# Predicted contacts between a nanobody and the dynein light chain

The target is the dynein light chain from Bilateria, and the binder is a nanobody. Residues are numbered sequentially along each chain as shown, not by an antibody scheme.

Target sequence: MLICRRRCNRTRWSVLLRHWKSIEKDIAAHIKKEFDKKYSPTWHCIVGRNFGSYVTHETKHFIYFYLGQVAILLFKSG

Starting nanobody sequence: QVQLQESGGGLVQPGGSLRLSCAASGSISSSNIMGWYRQVPGKERELVATIIGRDNAGFADSARGRFTISRGNAKNTVYLQMNNLKPEDTAVYYCWSLSFSPGIEHTWGQGTQVTVSS

Predicted structure:
Amino acid sequence: MLICRRRCNRTRWSVLLRHWKSIEKDIAAHIKKEFDKKYSPTWHCIVGRNFGSYVTHETKHFIYFYLGQVAILLFKSG
Amino acid sequence: QVQLQESGGGLVQPGGSLRLSCAASGSISSSNIMGWYRQVPGKERELVATIIGRDNAGFADSARGRFTISRGNAKNTVYLQMNNLKPEDTAVYYCWSLSFSPGIEHTWGQGTQVTVSS
Repeated sequence: MLICRRRCNRTRWSVLLRHWKSIEKDIAAHIKKEFDKKYSPTWHCIVGRNFGSYVTHETKHFIYFYLGQVAILLFKSG
Repeated sequence: QVQLQESGGGLVQPGGSLRLSCAASGSISSSNIMGWYRQVPGKERELVATIIGRDNAGFADSARGRFTISRGNAKNTVYLQMNNLKPEDTAVYYCWSLSFSPGIEHTWGQGTQVTVSS
């Protein structure tokens, strides 16, 4: 029976449970913020590998490309 | 148009250190994301490290704890300090940048070889 309760720091527990790449999240957040500032809200950005997506976007406001193994999806909706 | 030139690659023994430099020229903004990818022959380029603004650094799992990234105060230079190097760190290292004026564009440098071998 599993008994590990992770009595450690709650922040460390949250990091383990959310197992995602902080570098990709920081890139996505920065891109989104730059686009909202320069081209008006609301932009959405996903950065990562091996993800599926199903989105609705404004006409001609959709950008998708790869940087090596990493994909960047950037679009405006709202 | 941003142009990137890497330097500092070479041959190093396991456990050793190297410092890569990337000199950026052209229209560089503090809002650009800069960083490093690496490529082993036959594989896609792998993200290693990023720096956003002056000091917001991020690292891939393979680099965390061994590598640091910093930005020089002159001429938009970015440095990758690589410590405790392992044979699996052998690759061509590419400086890269994302710029946001206009749109979103990415730029690669020409690459610098890092070889970690006895």

All structures and all effects on binding described here are computed predictions; none has been measured.

## The CDR3 tip and the middle of CDR2

The first candidate carries S101T/G103R, two edits in CDR3. In the starting design, binder S101 only grazes target K38, while the backbone of G103 hydrogen-bonds to target Y39. The calculation disfavors the pair, and the starting design remains the best design so far. T101 gains a hydrogen bond to K38, and the backbone of neighboring P102 now bonds to Y39, but R103 settles on nothing. The contact of I104 with target I31 and the backbone bond from F100 to K38 also disappear. A long, charged side chain may fit poorly where glycine sat, though the pair doesn't isolate it.

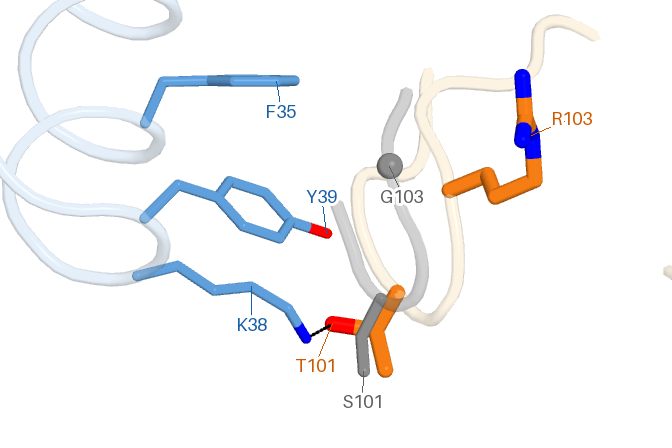
Close-up of G103R and S101T, with the old side chains in gray, the new ones in orange and target residues F35, K38 and Y39 in blue. Throughout, dashed lines are the polar contacts of just the one model drawn; the text follows the consensus of the predictions, so the two can differ.

The next candidate makes one edit in CDR2, I52T. I52 packs against D26 and H30 on the target's helices. Computed binding goes down, and the edit is dropped. T52 still touches H30 but no longer D26, and contacts elsewhere go too, including that of Y37 with target L67. A likely reason is that threonine, smaller and more polar than isoleucine, offers less hydrophobic surface.

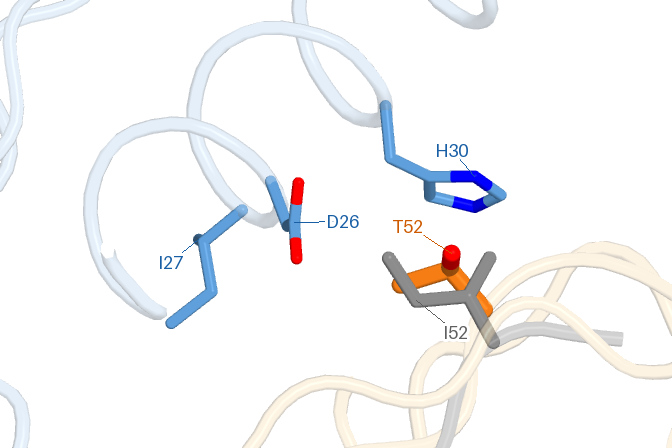
Close-up of I52T with target residues D26, I27 and H30.

G58N/L98N pairs an edit in CDR2 with one in CDR3. G58 lies lightly against target I23, whereas L98 packs on F65 and L67, two strand residues. This candidate underperforms in silico by a wide margin, so the best design so far is unchanged. Neither asparagine can be placed reliably in the model. Polar N98 probably suits the hydrophobic strand surface less well than leucine, but the two edits are not separated.

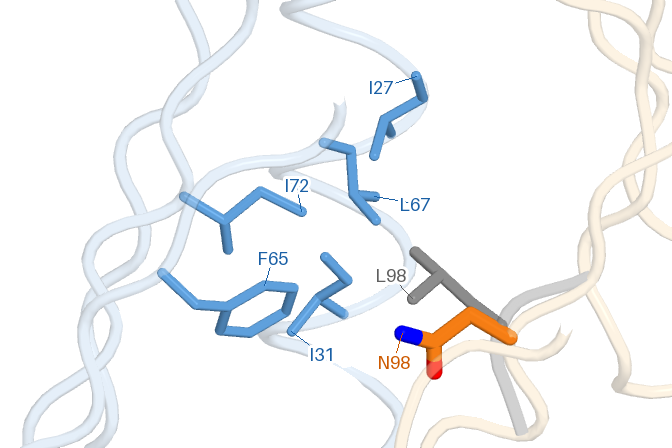
Close-up of L98N, laid onto the earlier design's pose, with target residues I27, I31, F65, L67 and I72.

## CDR1 and CDR3 along the helices

S31R/I33Y changes two CDR1 residues. The backbone of S31 hydrogen-bonds to target H30, and I33 packs on I27 and H30. The calculation disfavors this candidate, and neither edit is kept. The model gives no dependable position for R31 or Y33, so the contacts don't explain the result.

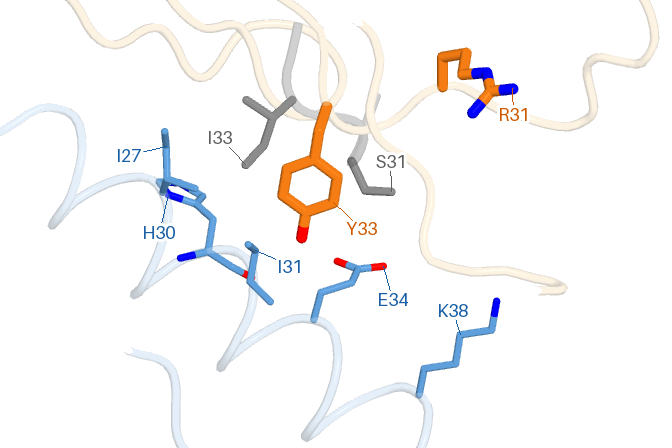
Close-up of I33Y and S31R with target residues I27, H30, I31, E34 and K38.

I52R/I104W returns to CDR2 and adds a CDR3 edit. I52 makes its contacts with D26 and H30, while I104 sits among target residues I31, F35, I63, F65 and L74, all hydrophobic. Computed binding goes down sharply, and the best design so far stands. Both new side chains lack a trustworthy placement. Tryptophan's extra bulk may be hard to fit among so many neighbors, but R52 could equally be responsible.

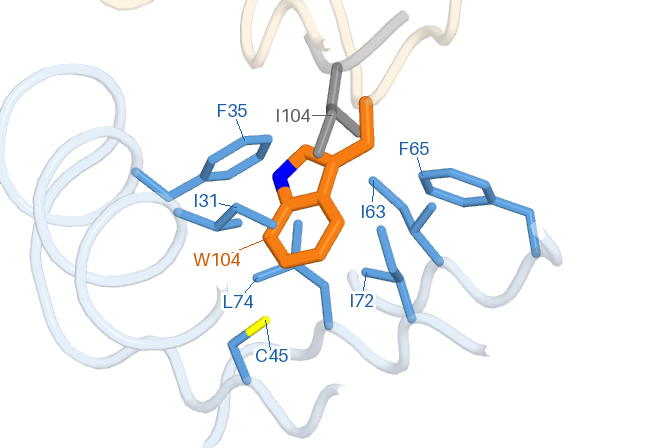
Close-up of I104W, laid onto the earlier design's pose, with target residues I31, F35, C45, I63, F65, I72 and L74.

F59L/L98A edits CDR2 and CDR3. F59 only brushes target I23; L98 packs on F65 and L67. The candidate is disfavored by the calculation and set aside. L59 makes equally light contact, with S22 and I23, while A98 reaches nothing lasting on the target. I104 also loses I31, and two backbone bonds vanish, one from R45 to target Q69 and one from F100 to K38. Alanine is probably too small to replace leucine's contacts, although F59L was changed alongside it.

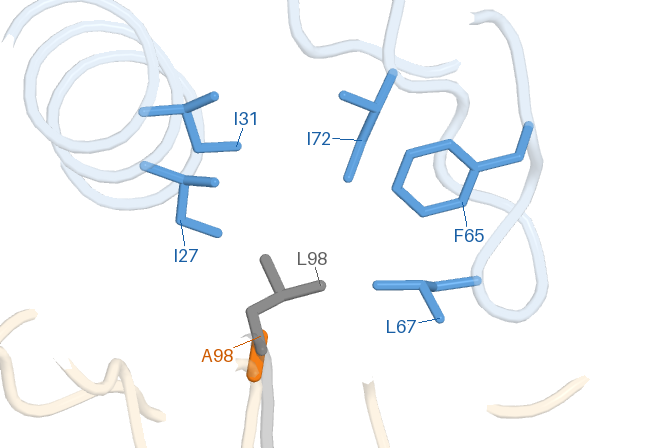
Close-up of L98A with target residues I27, I31, F65, L67 and I72.

S31R is now tried alone. S31 contributes only its backbone hydrogen bond to H30. The calculation sees essentially no difference, and the best design so far keeps S31. R31 retains the backbone bond and adds packing and a salt bridge with target E34, but it also lies near K37, which has the same charge. That repulsion may offset the gain. Since this edit alone is neutral, the earlier loss with S31R/I33Y points toward I33Y.

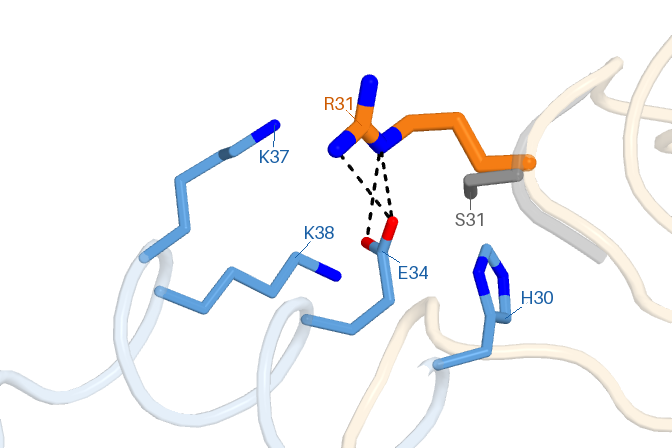
Close-up of S31R with target residues H30, E34, K37 and K38.

## The hydrophobic side chains of CDR2 and CDR3

I52P/L98Q edits two residues already introduced: I52, against D26 and H30, and L98, against F65 and L67. This candidate is strongly disfavored by the calculation, and the best design so far remains in place. Neither P52 nor Q98 has a reliable modelled position. Polar glutamine is probably a poor substitute for leucine beside F65 and L67, but the share due to proline is unknown.

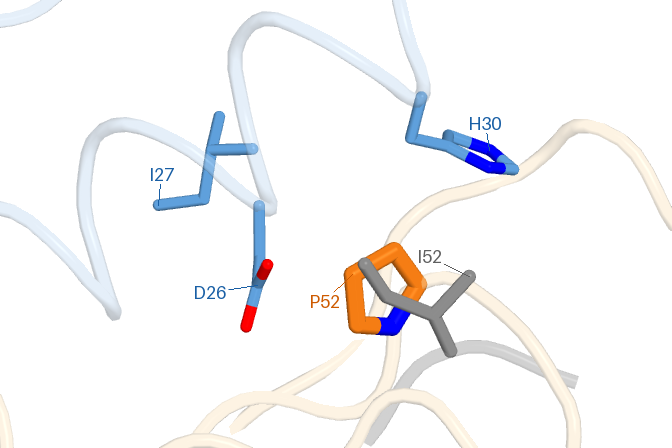
Close-up of I52P with target residues D26, I27 and H30.

F100D changes one CDR3 residue. F100 packs on target H30, I31, E34, F35 and K38, and its backbone hydrogen-bonds to K38. The edit underperforms in silico and is not retained. D100 cannot be placed with confidence. The likely cost is the exchange of a large aromatic ring for a small, charged group that cannot cover I31 and F35 in the same way.

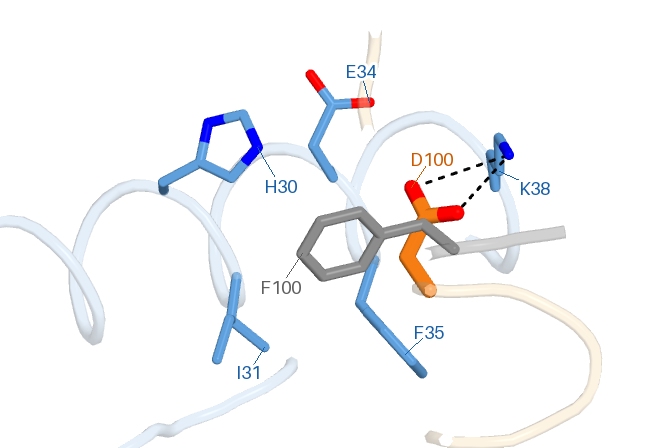
Close-up of F100D with target residues H30, I31, E34, F35 and K38.

I104D tests the residue that sits among I31, F35, I63, F65 and L74. Computed binding goes down, and I104 stays. D104 keeps no steady contact with the target. L98 picks up I72, E105 picks up F65 and W108 picks up G68, yet the backbone bonds from R45, F100 and G103 are lost. A negative charge is probably unwelcome among hydrophobic residues.

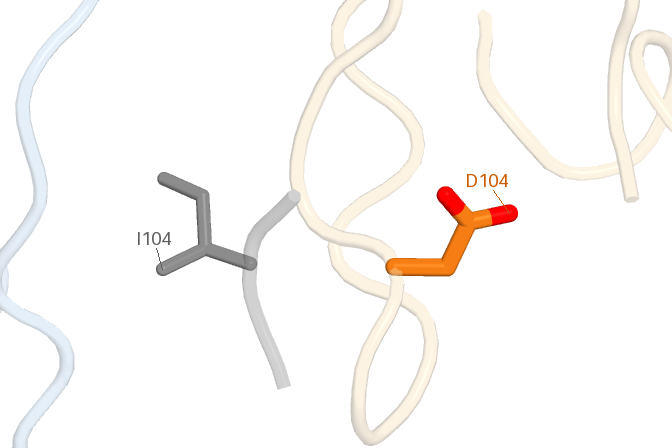
Close-up of I104D, with the old binder laid onto the new pose; no target residue is close enough to be drawn.

L98F/F100L alters two CDR3 residues together. L98 packs on F65 and L67, and F100 covers the helix residues around I31 and F35 while its backbone bonds to K38. The calculation disfavors the pair, so both original residues remain. F98 touches I31 and F65 but leaves L67; L100 keeps I31, E34 and F35 but loses H30 and K38. S101 gains a hydrogen bond to K38, while the backbone bond from G103 to Y39 goes. Leucine's smaller size may account for the reduced reach at 100, though the effects of the two edits can't be divided.

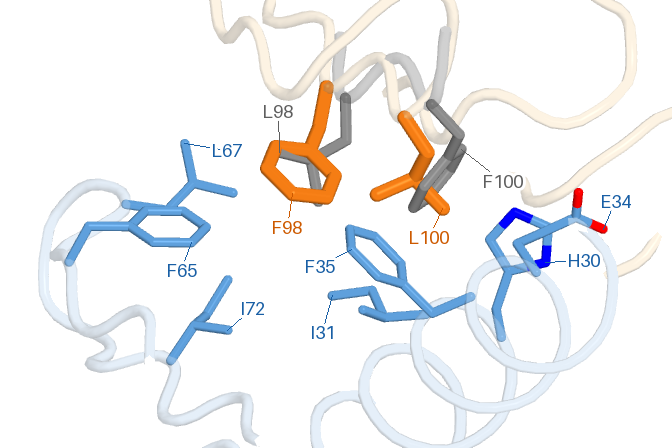
Close-up of F100L and L98F with target residues H30, I31, E34, F35, F65, L67 and I72.

## The end of CDR3 at the strand

H106Q is a single edit near the end of CDR3. H106 packs on target F65 and L67. The candidate outperforms the starting design in silico and becomes the best design so far, so Q106 is carried forward. Its side chain hydrogen-bonds to the backbone of Y66 and still packs on L67. Y37 gains a bond to the backbone of Q69, though R45 loses its own bond there. The likely advantage is that glutamine is polar enough to bond to the strand backbone while still packing on L67.

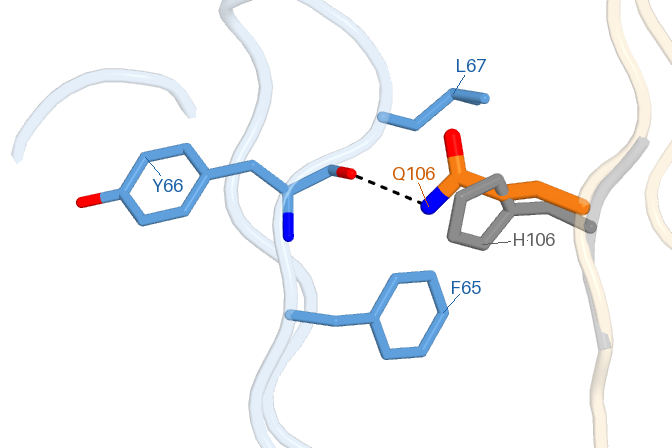
Close-up of H106Q with target residues F65, Y66 and L67.

## CDR1 and the CDR3 tip

S31R/P102D brings back the CDR1 edit and joins it to one in CDR3. S31 bonds to H30 through its backbone, and P102 lies lightly against Y39. Computed binding goes up, and both edits join Q106 in the new best design so far. R31 keeps the backbone bond and forms a salt bridge with E34. D102 only skims K38 and Y39, while the backbone of S101 now bonds to K38. Opposite charges at R31 and E34 plausibly help, but S31R was neutral in the starting design, and P102D has not been tested alone.

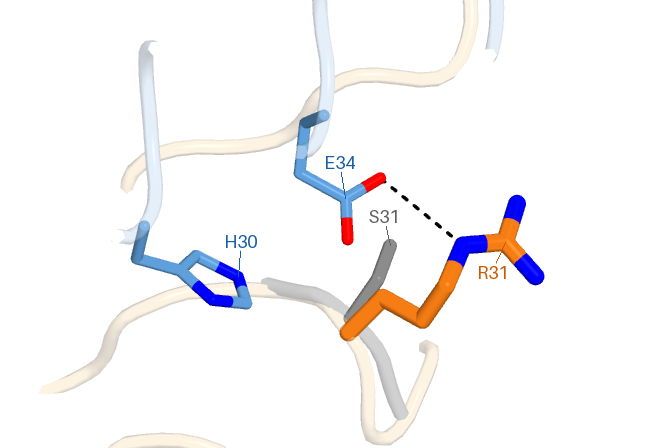
Close-up of S31R with target residues H30 and E34.

I33D/S101N again pairs CDR1 with CDR3. I33 packs on I27 and H30, and the backbone of S101 bonds to K38. The calculation disfavors this candidate, leaving the best design so far unchanged. D33 forms a hydrogen bond with H30 but gives up I27, and the salt bridge from R31 to E34 is lost. N101 preserves the backbone bond. Charged aspartate probably matches hydrophobic I27 poorly, though S101N could also contribute.

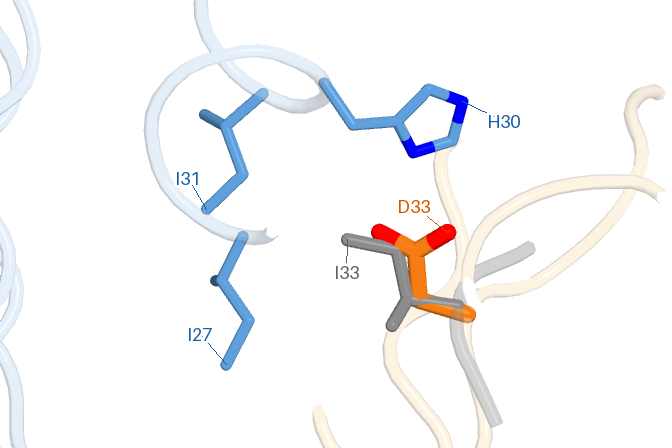
Close-up of I33D with target residues I27, H30 and I31.

## CDR2 and the neighboring framework

A57T/G58T edits adjacent CDR2 residues. A57 has no lasting target contact, and G58 only skims I23. The candidate is favored by the calculation, and both threonines enter the best design so far. T57 still touches nothing steadily, whereas T58 packs on S22, I23 and D26 and hydrogen-bonds to D26. Threonine's added side chain, part polar and part hydrophobic, likely suits this mixed patch; the contacts point to T58, but the edits were not tested separately.

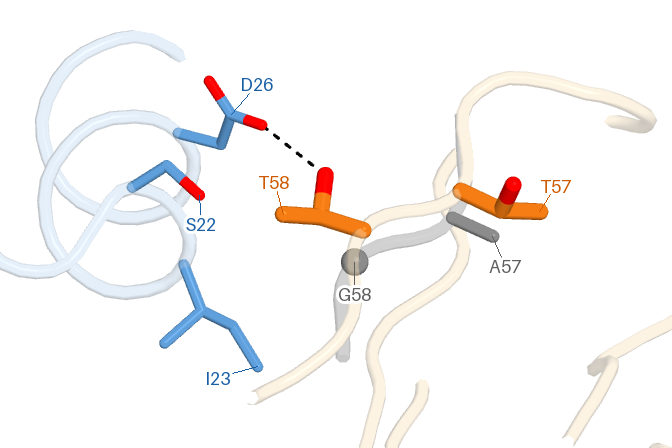
Close-up of G58T and A57T with target residues S22, I23 and D26.

T50S/W96L changes one residue in CDR2 and one in CDR3. T50 packs on I23 and I27, and W96 on L67. Computed binding goes down by a large amount, and neither edit is adopted. S50 loses its steady contacts, while L96 still packs on L67. Y37 also loses its bonds to the backbone of L67 and Q69. The smaller side chains may support the interface less well, but the pair leaves their shares open.

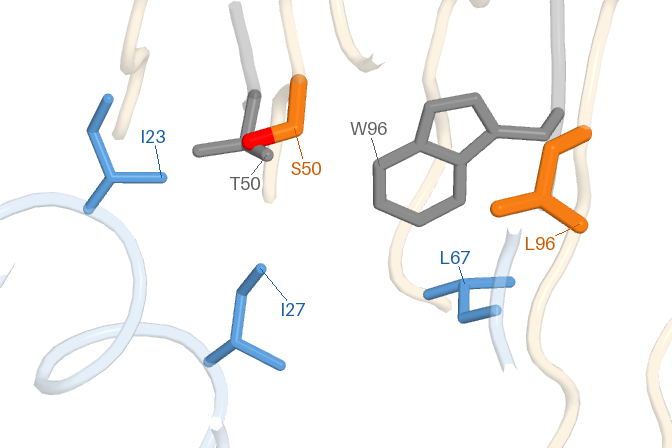
Close-up of W96L and T50S with target residues I23, I27 and L67.

## CDR3 between the helices and the strand

G103K isolates a position seen earlier in a pair. The backbone of G103 bonds to Y39. The edit underperforms in silico by a wide margin, and G103 is retained. K103 makes no steady contact, F100 loses E34 and F35, and I104 loses I31. A long, charged side chain is probably hard to accommodate here without disturbing its neighbors.

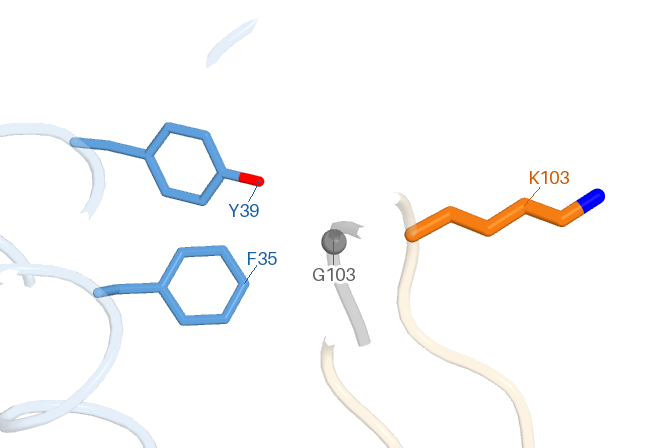
Close-up of G103K with target residues F35 and Y39.

Q106E revisits the end of CDR3. Q106 hydrogen-bonds to the backbone of Y66 and packs on L67. The calculation strongly disfavors the edit, so glutamine stays. E106 still packs on L67 but loses the bond to Y66, despite a new contact between L98 and F65. The two side chains are similar in size, so the negative charge is the likely problem.

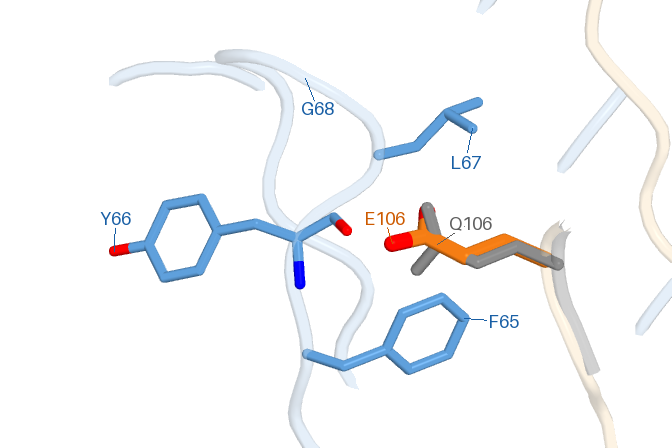
Close-up of Q106E with target residues F65, Y66, L67 and G68.

T58H/G103F combines CDR2 and CDR3. T58 packs on S22, I23 and D26 and bonds to D26; the backbone of G103 bonds to Y39. This candidate is disfavored by the calculation and is not carried forward. H58 keeps only I23. F103 retains the backbone bond and even adds packing on F35, Y39 and I63, so its contacts alone don't explain the loss. The contacts lost at 58 may matter more, but that remains unproven.

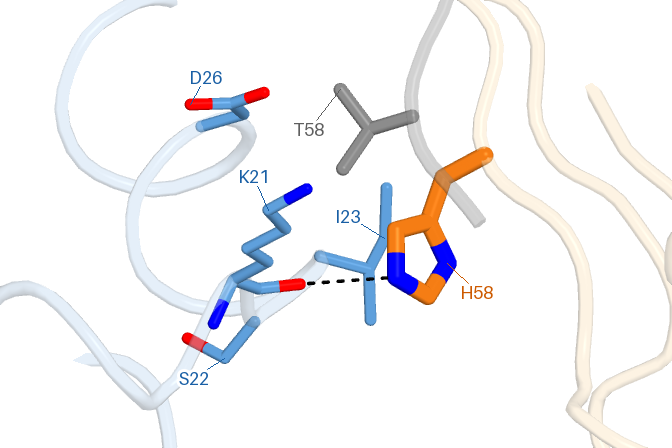
Close-up of T58H with target residues K21, S22, I23 and D26.

## The complete interface

The overall best is the candidate that added A57T/G58T to S31R, P102D and H106Q. The calculation favors it strongly over the starting design, with moderate confidence in its modelled interface.

Final nanobody sequence: QVQLQESGGGLVQPGGSLRLSCAASGSISSRNIMGWYRQVPGKERELVATIIGRDNTTFADSARGRFTISRGNAKNTVYLQMNNLKPEDTAVYYCWSLSFSDGIEQTWGQGTQVTVSS

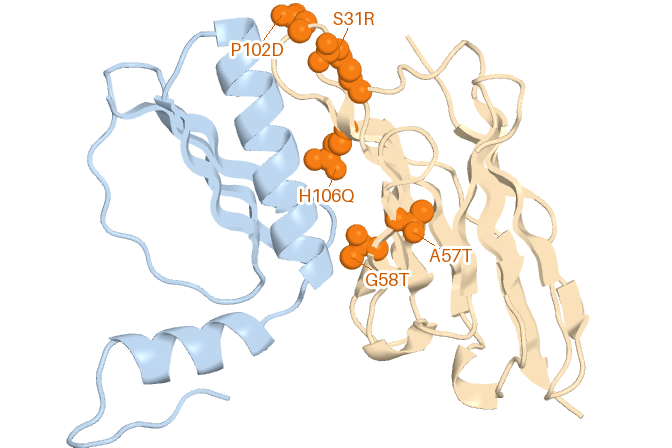
The whole final complex, with the target in pale blue, the binder in pale orange and the side chains that differ from the start as orange spheres.

## What this target wants from a binder

The predictions favor a hydrophobic core bordered by selective polar contacts. At 104, isoleucine suits the pocket around I31, F35 and F65; aspartate alone is disfavored. F100 covers the helices with its aromatic ring, and aspartate alone does worse there too. I52 is preferred to threonine. Leucine at 98 survives every challenge, but always in paired edits, so its own importance is less certain. The same caution applies to T50 and W96. At 33, isoleucine is favored over tyrosine and, less clearly, aspartate.

Around that core, position 106 wants a neutral polar side chain that can reach the backbone of Y66: glutamine is favored over histidine, and glutamate should be avoided. Position 103 should stay glycine, with lysine the clearest warning. Threonine at 58 appears to suit S22, I23 and D26, and arginine at 31 can pair with E34, but its benefit is shown only together with P102D. For this target, the predictions favor keeping charge out of the hydrophobic center and placing polar groups where they have a definite partner.